# Reading a minibinder interface on a DUF4258 protein

A phenylalanine, large and aromatic, sits on a helix at one end of the site considered here. It belongs to the target, a DUF4258 domain-containing protein from Acrocarpospora, whose sequence below may cover just one domain.

Target: MSYRAELHSFASAQMKGLPFEAIQALAARTAELIEEPWDAVAVYPDDPSFRRTVFGEFGVVSFHLDDKAEVILIYGVWAG

Starting design, a 92-residue minibinder: NKVTELIEFFENLEKIAKKVLKKKKKKKHSSGSGEAAASAEASIEFILFFIDQMISFIEDLLKNNPDLPDKEKNKYEKLYKEALELKNALLQ

In silico complex, binder last:
Amino acid sequence: MSYRAELHSFASAQMKGLPFEAIQALAARTAELIEEPWDAVAVYPDDPSFRRTVFGEFGVVSFHLDDKAEVILIYGVWAG
Amino acid sequence: NKVTELIEFFENLEKIAKKVLKKKKKKKHSSGSGEAAASAEASIEFILFFIDQMISFIEDLLKNNPDLPDKEKNKYEKLYKEALELKNALLQ
């Protein structure tokens, strides 16, 4: 099954502050995650559906993985 | 090479957009969810953000670099047109 990526409004605001190189890296990482959504680190020990992973050199993206809906909801974006 | 980086970026946008397009998913599995329309719109808005960033970058690059050799300028203009076409496809 293939996944869709959605953007939480909070992360939308964070993405507007990114330089273009970071935006390119985020797109590349998102394209990987829709094929391999579990290739990330769990944020919470009690709920593995909340994941985070690196994009680009020092960026971090946090997302919720809804396996039943096949959706990745990006809720946090940081560029270091 | 900036052109190469934009080509790769556009390829990633196409991958993300392909997964969002509703028509390709529904033949393999029956989804019991009625919320697909609202979720698809949120996914389209996500991709449009990336596309608008690419469009703005190319516009600024061409505006700020009027002396680009024609060969290089033509490559950016082709990418710009492709980005607009993907945007139009998503908005229909």
């Amino acid at each position: 099954m293939s996944y869709r990526a959605e953007l939480h409004s909070f992360a939308s605001a964070q993405m507007k502050g990114l330089p273009f190189e970071a935006i390119q890296a985020l797109a590349a990482r998102t394209a990987e995650l829709i094929e391999e959504p579990w290739d990330a680190v769990a944020v919470y020990p009690d709920d593995p559906s909340f994941r985070r992973t690196v994009f680009g050199e020092f960026g971090v993206v946090s997302f919720h993985l809804d396996d039943k809906a096949e959706v990745i909801l990006i809720y946090g974006v940081w560029a270091g | 090479n900036k052109v190469t980086e934009l080509i790769e970026f556009f390829e990633n946008l196409e991958k993300i957009a392909k997964k969002v397009l509703k028509k390709k998913k529904k033949k393999k599995h029956s989804s019991g969810s009625g919320e697909a329309a609202a979720s698809a719109e949120a996914s389209i808005e996500f991709i449009l953000f990336f596309i608008d960033q690419m469009i703005s970058f190319i516009e600024d690059l061409l505006k700020n670099n009027p002396d680009l050799p024609d060969k290089e300028k033509n490559k950016y203009e082709k990418l710009y047109k492709e980005a607009l076409e993907l945007k139009n496809a998503l908005l229909q």

All structures and binding effects here are computed predictions, not laboratory measurements.

Binder helix 1 runs along target F20, Q24, A27 and A31. Helix 2 reaches from the target's R4–L7 strand past M15 and I23 to F20. Substitutions are always in the binder, and each mutant is built from and compared with the reference, the best design so far.

## 1. F9Q and F50N

Binder F9, on helix 1, rests against target F20, I23, Q24 and A27, while F50, on helix 2, covers target M15, I23, L26 and A27. The modelled interaction gets far weaker, with no reliable pose. Polar amides probably make poor replacements for rings on this largely hydrophobic surface.

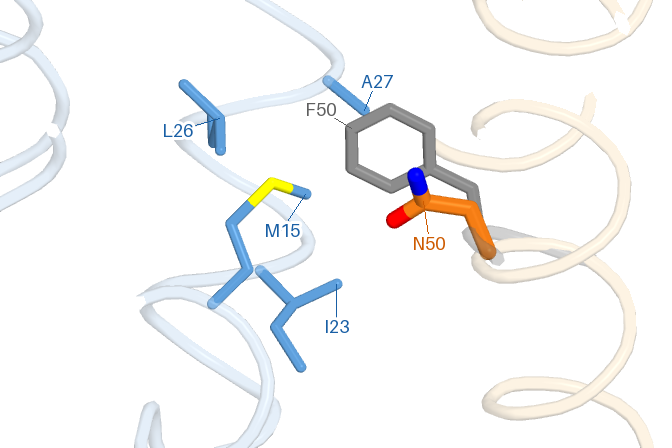
F50N overlaid on the earlier pose, with the old side chain gray, the new one orange, and target M15, I23, L26 and A27 blue. In every panel, a dashed line is a polar contact in that particular model; the discussion ignores those that don't recur across predictions.

## 2. F9D and F50D

The same rings, flanking target I23 and A27, become aspartates. This mutant also ranks far lower and cannot be placed with confidence. Burying carboxylates means stripping away their water, a cost these neighbors are unlikely to repay.

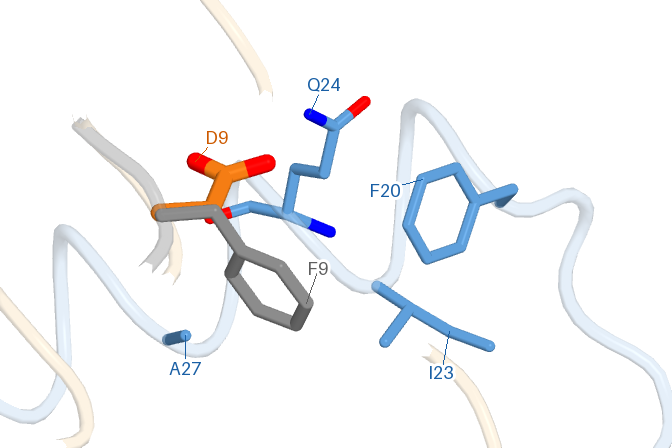
F9D overlaid on the earlier pose beside target F20, I23, Q24 and A27.

## 3. F50P and F57V

Binder F50 is replaced along with F57, which touches target F20 from further along helix 2. Computed binding drops sharply. V57 still meets F20, but P50 retains only I23, and binder A42 loses target E6. Lost packing and proline's tendency to disrupt helices could both contribute.

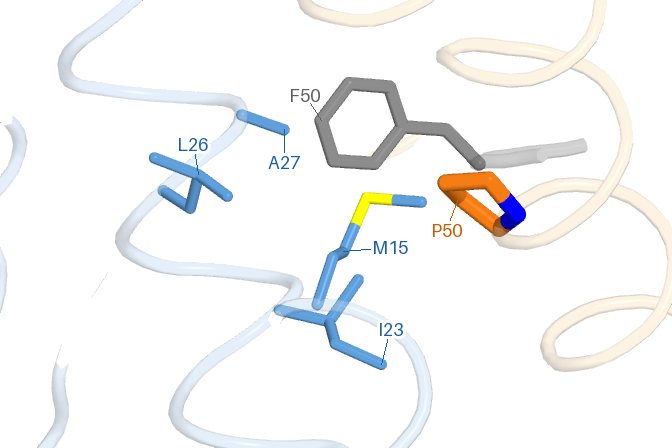
F50P with target M15, I23, L26 and A27.

## 4. F9M and K19T

Binder F9 becomes methionine, and K19, which touches target S2 from helix 1, becomes threonine. The ranking is essentially unchanged, so the reference stays. M9 keeps target F20 and Q24 but loses I23 and A27, and binder I16 also leaves A27. T19 meets target Y3 and R4. Flexible, hydrophobic methionine may be tolerable, or T19 may compensate.

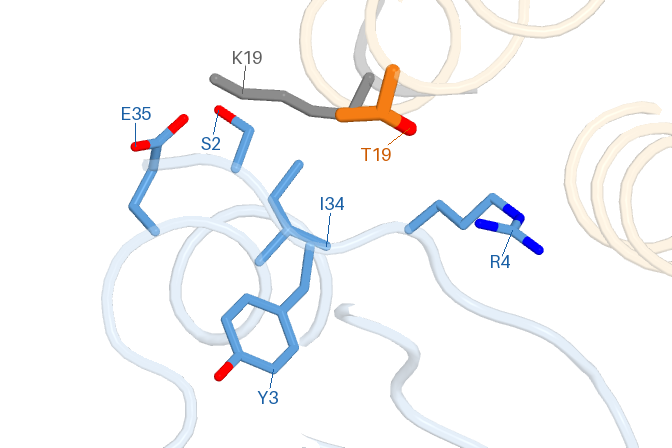
K19T with target S2, Y3, R4, I34 and E35.

## 5. L6F and I16N

On helix 1, binder L6 touches target F20, and I16 lies against target A27, T30 and A31. The mutant comes out far behind in the prediction, without a dependable pose. Crowding by F6 or burial of polar N16 might be responsible.

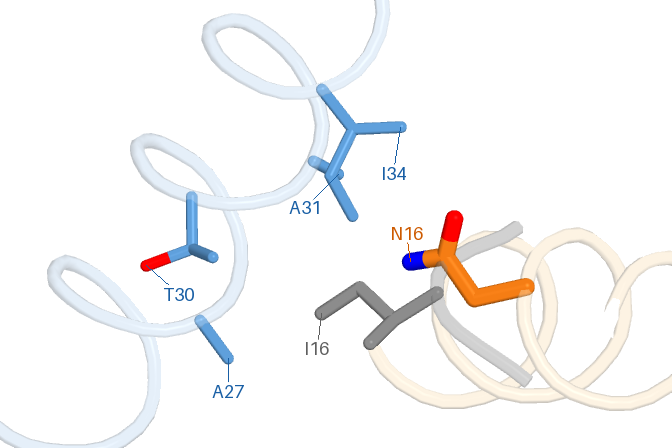
I16N with target A27, T30, A31 and I34.

## 6. F49Y and Q53G

Both positions are on helix 2, where F49 contacts target M15, K16 and I23, and Q53 contacts target F20 and I23. Predicted binding is much weaker, and the pose is uncertain. Tyrosine adds a hydroxyl that may lack a partner, while glycine removes a side chain and can loosen a helix.

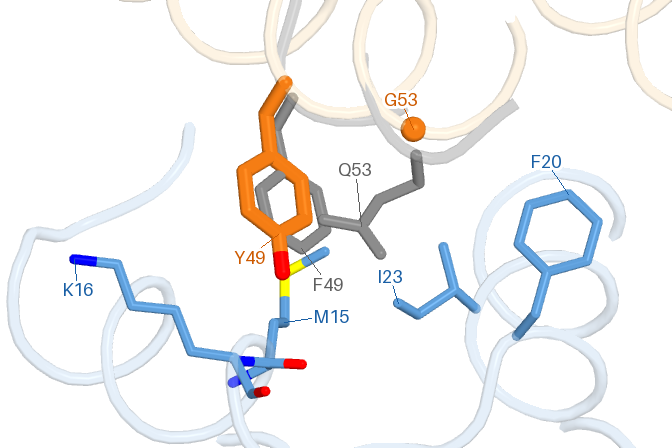
F49Y and Q53G with target M15, K16, F20 and I23.

## 7. I16Y

This time binder I16, beside target A27, T30 and A31, changes alone. Computed binding falls steeply, and no trustworthy pose emerges. The small target side chains here probably bring the helices too close together to admit a tyrosine.

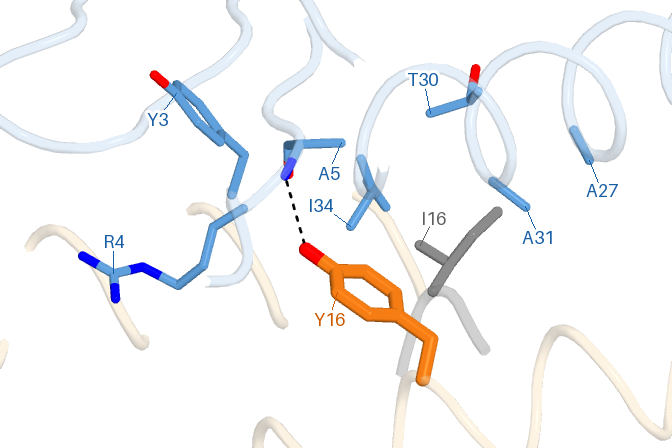
I16Y with target Y3, R4, A5, A27, T30, A31 and I34.

## 8. K23F

Binder K23, on helix 1, has no consistent contact with the target. With phenylalanine there, the modelled interaction gets stronger, and this mutant becomes the reference. F23 lies against target R4, as binder S43 now does too. Binder K19 gains a hydrogen bond to target S2, and binder A42 a backbone hydrogen bond with target L7. The ring likely suits arginine's flat, charged tip better than a similarly charged lysine does.

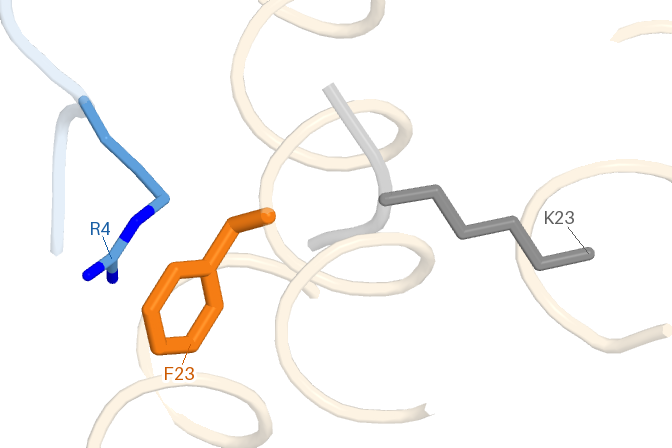
K23F beside target R4, with the old binder overlaid on the new pose.

## 9. F9W and S39D

Binder F9, against the target's F20 helix, is enlarged, and S39, which hydrogen-bonds from helix 2 to target R4 and E6, becomes acidic. The result ranks far lower. W9 keeps only target F20 and Q24, while D39 scarcely reaches R4 or E6. Binder L6, V20 and E45 lose target F20, R4 and L7, respectively. Tryptophan's bulk or repulsion between D39 and target E6 could be unsettling the interface.

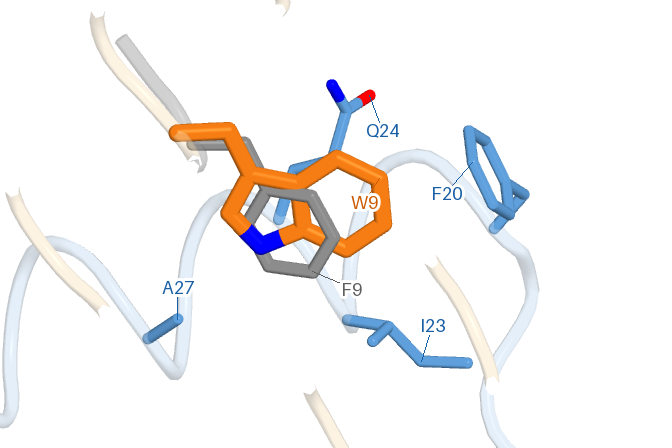
F9W with target F20, I23, Q24 and A27.

## 10. K19Y and F50S

In the reference, binder K19 hydrogen-bonds to target S2, touches Y3, R4 and I34, and forms a salt bridge with E35. F50 covers the patch around target L26. This mutant is expected to be a much weaker binder. Y19 still touches S2, R4 and I34 but loses the polar bonds, and S50 only grazes M15 and I23. Binder S39 also loses its hydrogen bond to target R4. Removing the F50 ring is a plausible cause, though it is not isolated.

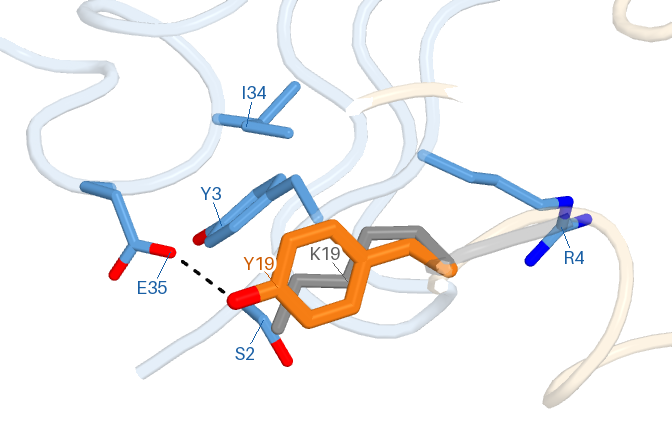
K19Y with target S2, Y3, R4, I34 and E35.

## 11. L6H and L13H

Binder L6 contacts target F20, while L13, also on helix 1, just brushes target A27. The mutant falls far behind in the prediction and finds no convincing pose. The more polar histidines may disturb the interface or the binder's own packing.

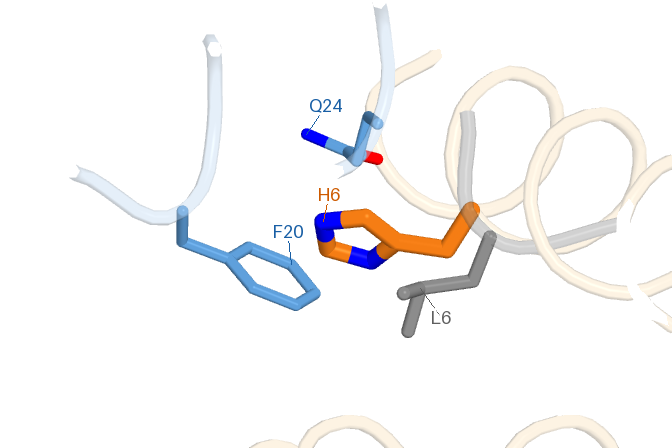
L6H overlaid on the earlier pose beside target F20 and Q24.

## 12. E5Q and S39R

Binder E5, on helix 1, hardly reaches target Q24, and S39 hydrogen-bonds to target R4 and E6. Computed binding holds about level, and the reference is retained. Q5 remains peripheral. R39 forms a salt bridge with E6 but sits near positively charged R4, so attraction and repulsion may cancel.

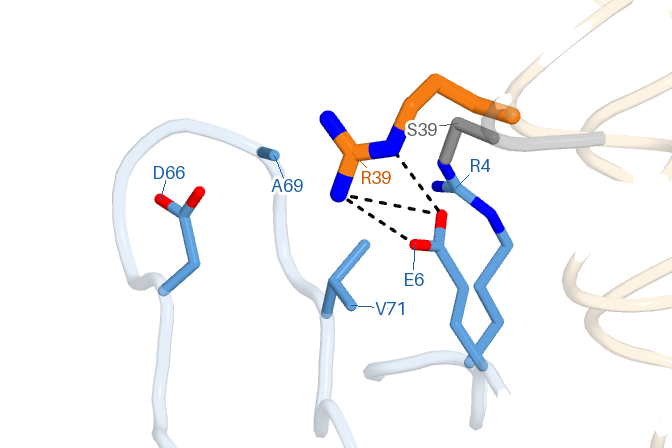
S39R with target R4, E6, D66, A69 and V71.

## 13. F9W and E45N

Tryptophan again replaces binder F9 beside target I23 and A27, while E45, touching target L7 from helix 2, becomes asparagine. The modelled interaction weakens greatly. N45 has no lasting contact, W9 loses I23 and A27, and binder L6 and Q53 both leave target F20. M9 also lost I23 and A27 with little predicted effect, so the more telling feature may be that both tryptophan mutants separate L6 from F20.

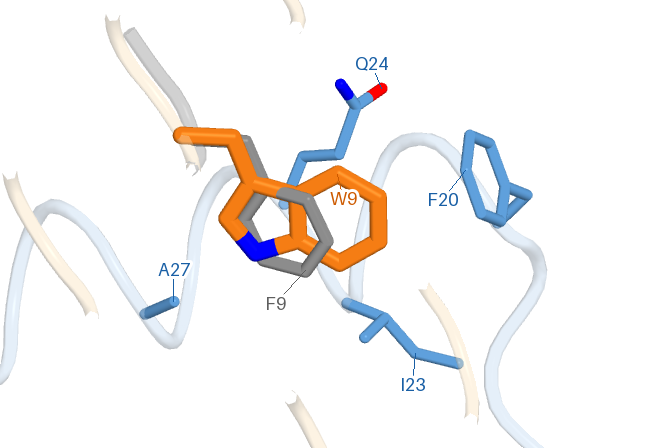
F9W with target F20, I23, Q24 and A27.

## 14. K19E and A42N

Binder K19 touches target S2, Y3, R4 and I34 and pairs with E35. A42, on helix 2, touches target E6 and bonds backbone to backbone with L7. The mutant comes out ahead in the prediction and becomes the reference. E19 still touches S2, Y3 and R4 but loses I34, the S2 hydrogen bond and the salt bridge. N42 keeps alanine's contacts, and binder I16 trades target A31 for I34. These contacts do not explain the gain, although a negative charge near R4 might help. Neither substitution can be credited alone.

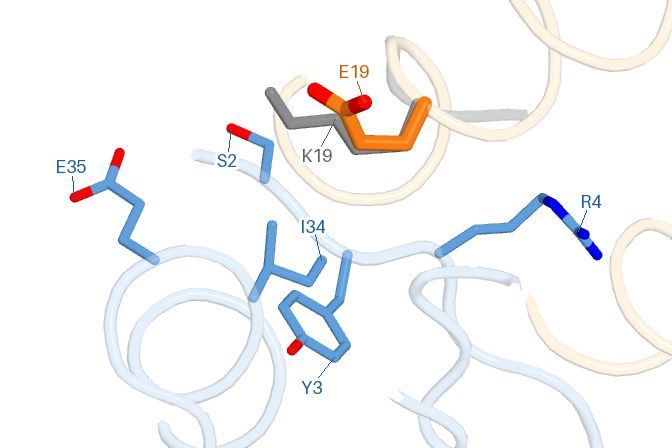
K19E with target S2, Y3, R4, I34 and E35.

## 15. K2M

Binder K2, near the start of helix 1, makes no regular target contact. Predicted binding is about the same, leaving the reference in place. M2 is equally detached, which probably explains the result, although binder N12 picks up target A27 and E19 picks up target I34.

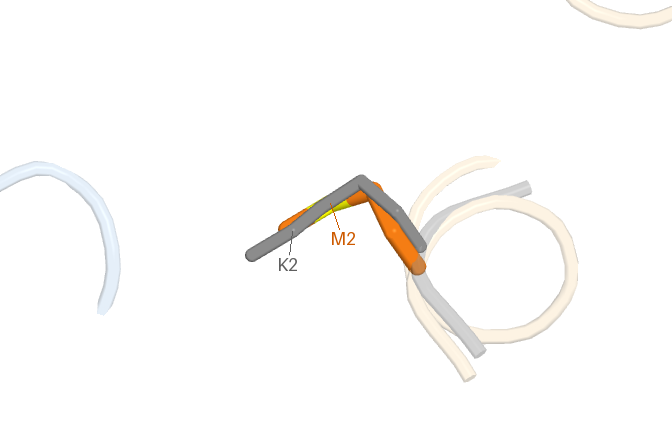
K2M, with no target residue close enough to be drawn.

## 16. I16M and N42L

Binder I16 sits against target A27, T30 and I34, while N42 touches target E6 and bonds to the L7 backbone. The mutant ranks lower and is set aside. M16 keeps the same neighbors, but L42 loses the backbone bond, and binder V20 and S43 lose target R4. Since that bond involves no side chain, leucine may be shifting the helix, though M16 could also contribute.

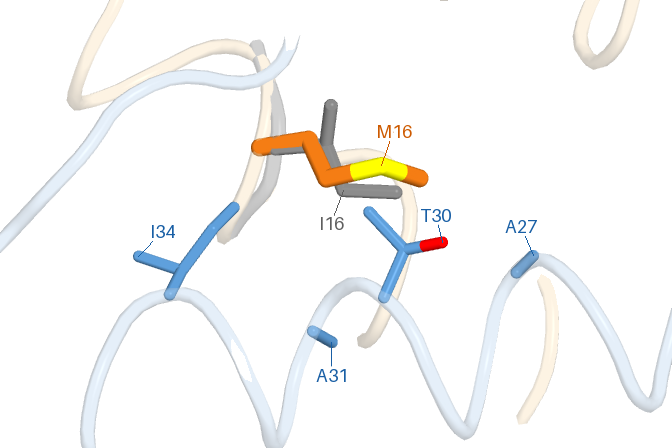
I16M with target A27, T30, A31 and I34.

## The resulting design

The best design is mutant 14, carrying K23F, K19E and A42N. It ranks far higher than the start, and its interface is predicted with confidence.

Final sequence: NKVTELIEFFENLEKIAKEVLKFKKKKKHSSGSGEAAASAENSIEFILFFIDQMISFIEDLLKNNPDLPDKEKNKYEKLYKEALELKNALLQ

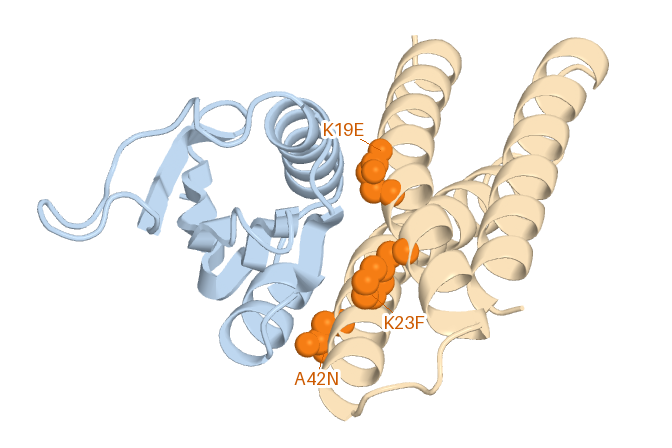
The final complex, with the target pale blue, the binder pale orange, and side chains that differ from the start as orange spheres.

## What this target wants

The predictions favor a hydrophobic center, with binder F9, F46, F49 and F50 covering the surface around target M15, I23, L26 and A27, and L6, Q53 and F57 around target F20. This rests on contacts and paired substitutions, and F46 itself is untested. Position 16 appears to need a modestly sized aliphatic side chain, such as isoleucine.

At the target's strand, the predictions favor phenylalanine at binder position 23 against R4, serines at 39 and 43 for hydrogen bonding, and position 42 close enough to bond with the L7 backbone. E19 and N42 are favored as a pair.

They argue against tyrosine at binder position 16 and, from paired substitutions only, against polar or charged residues at 9 and 50, tryptophan at 9, and proline or glycine within helix 2.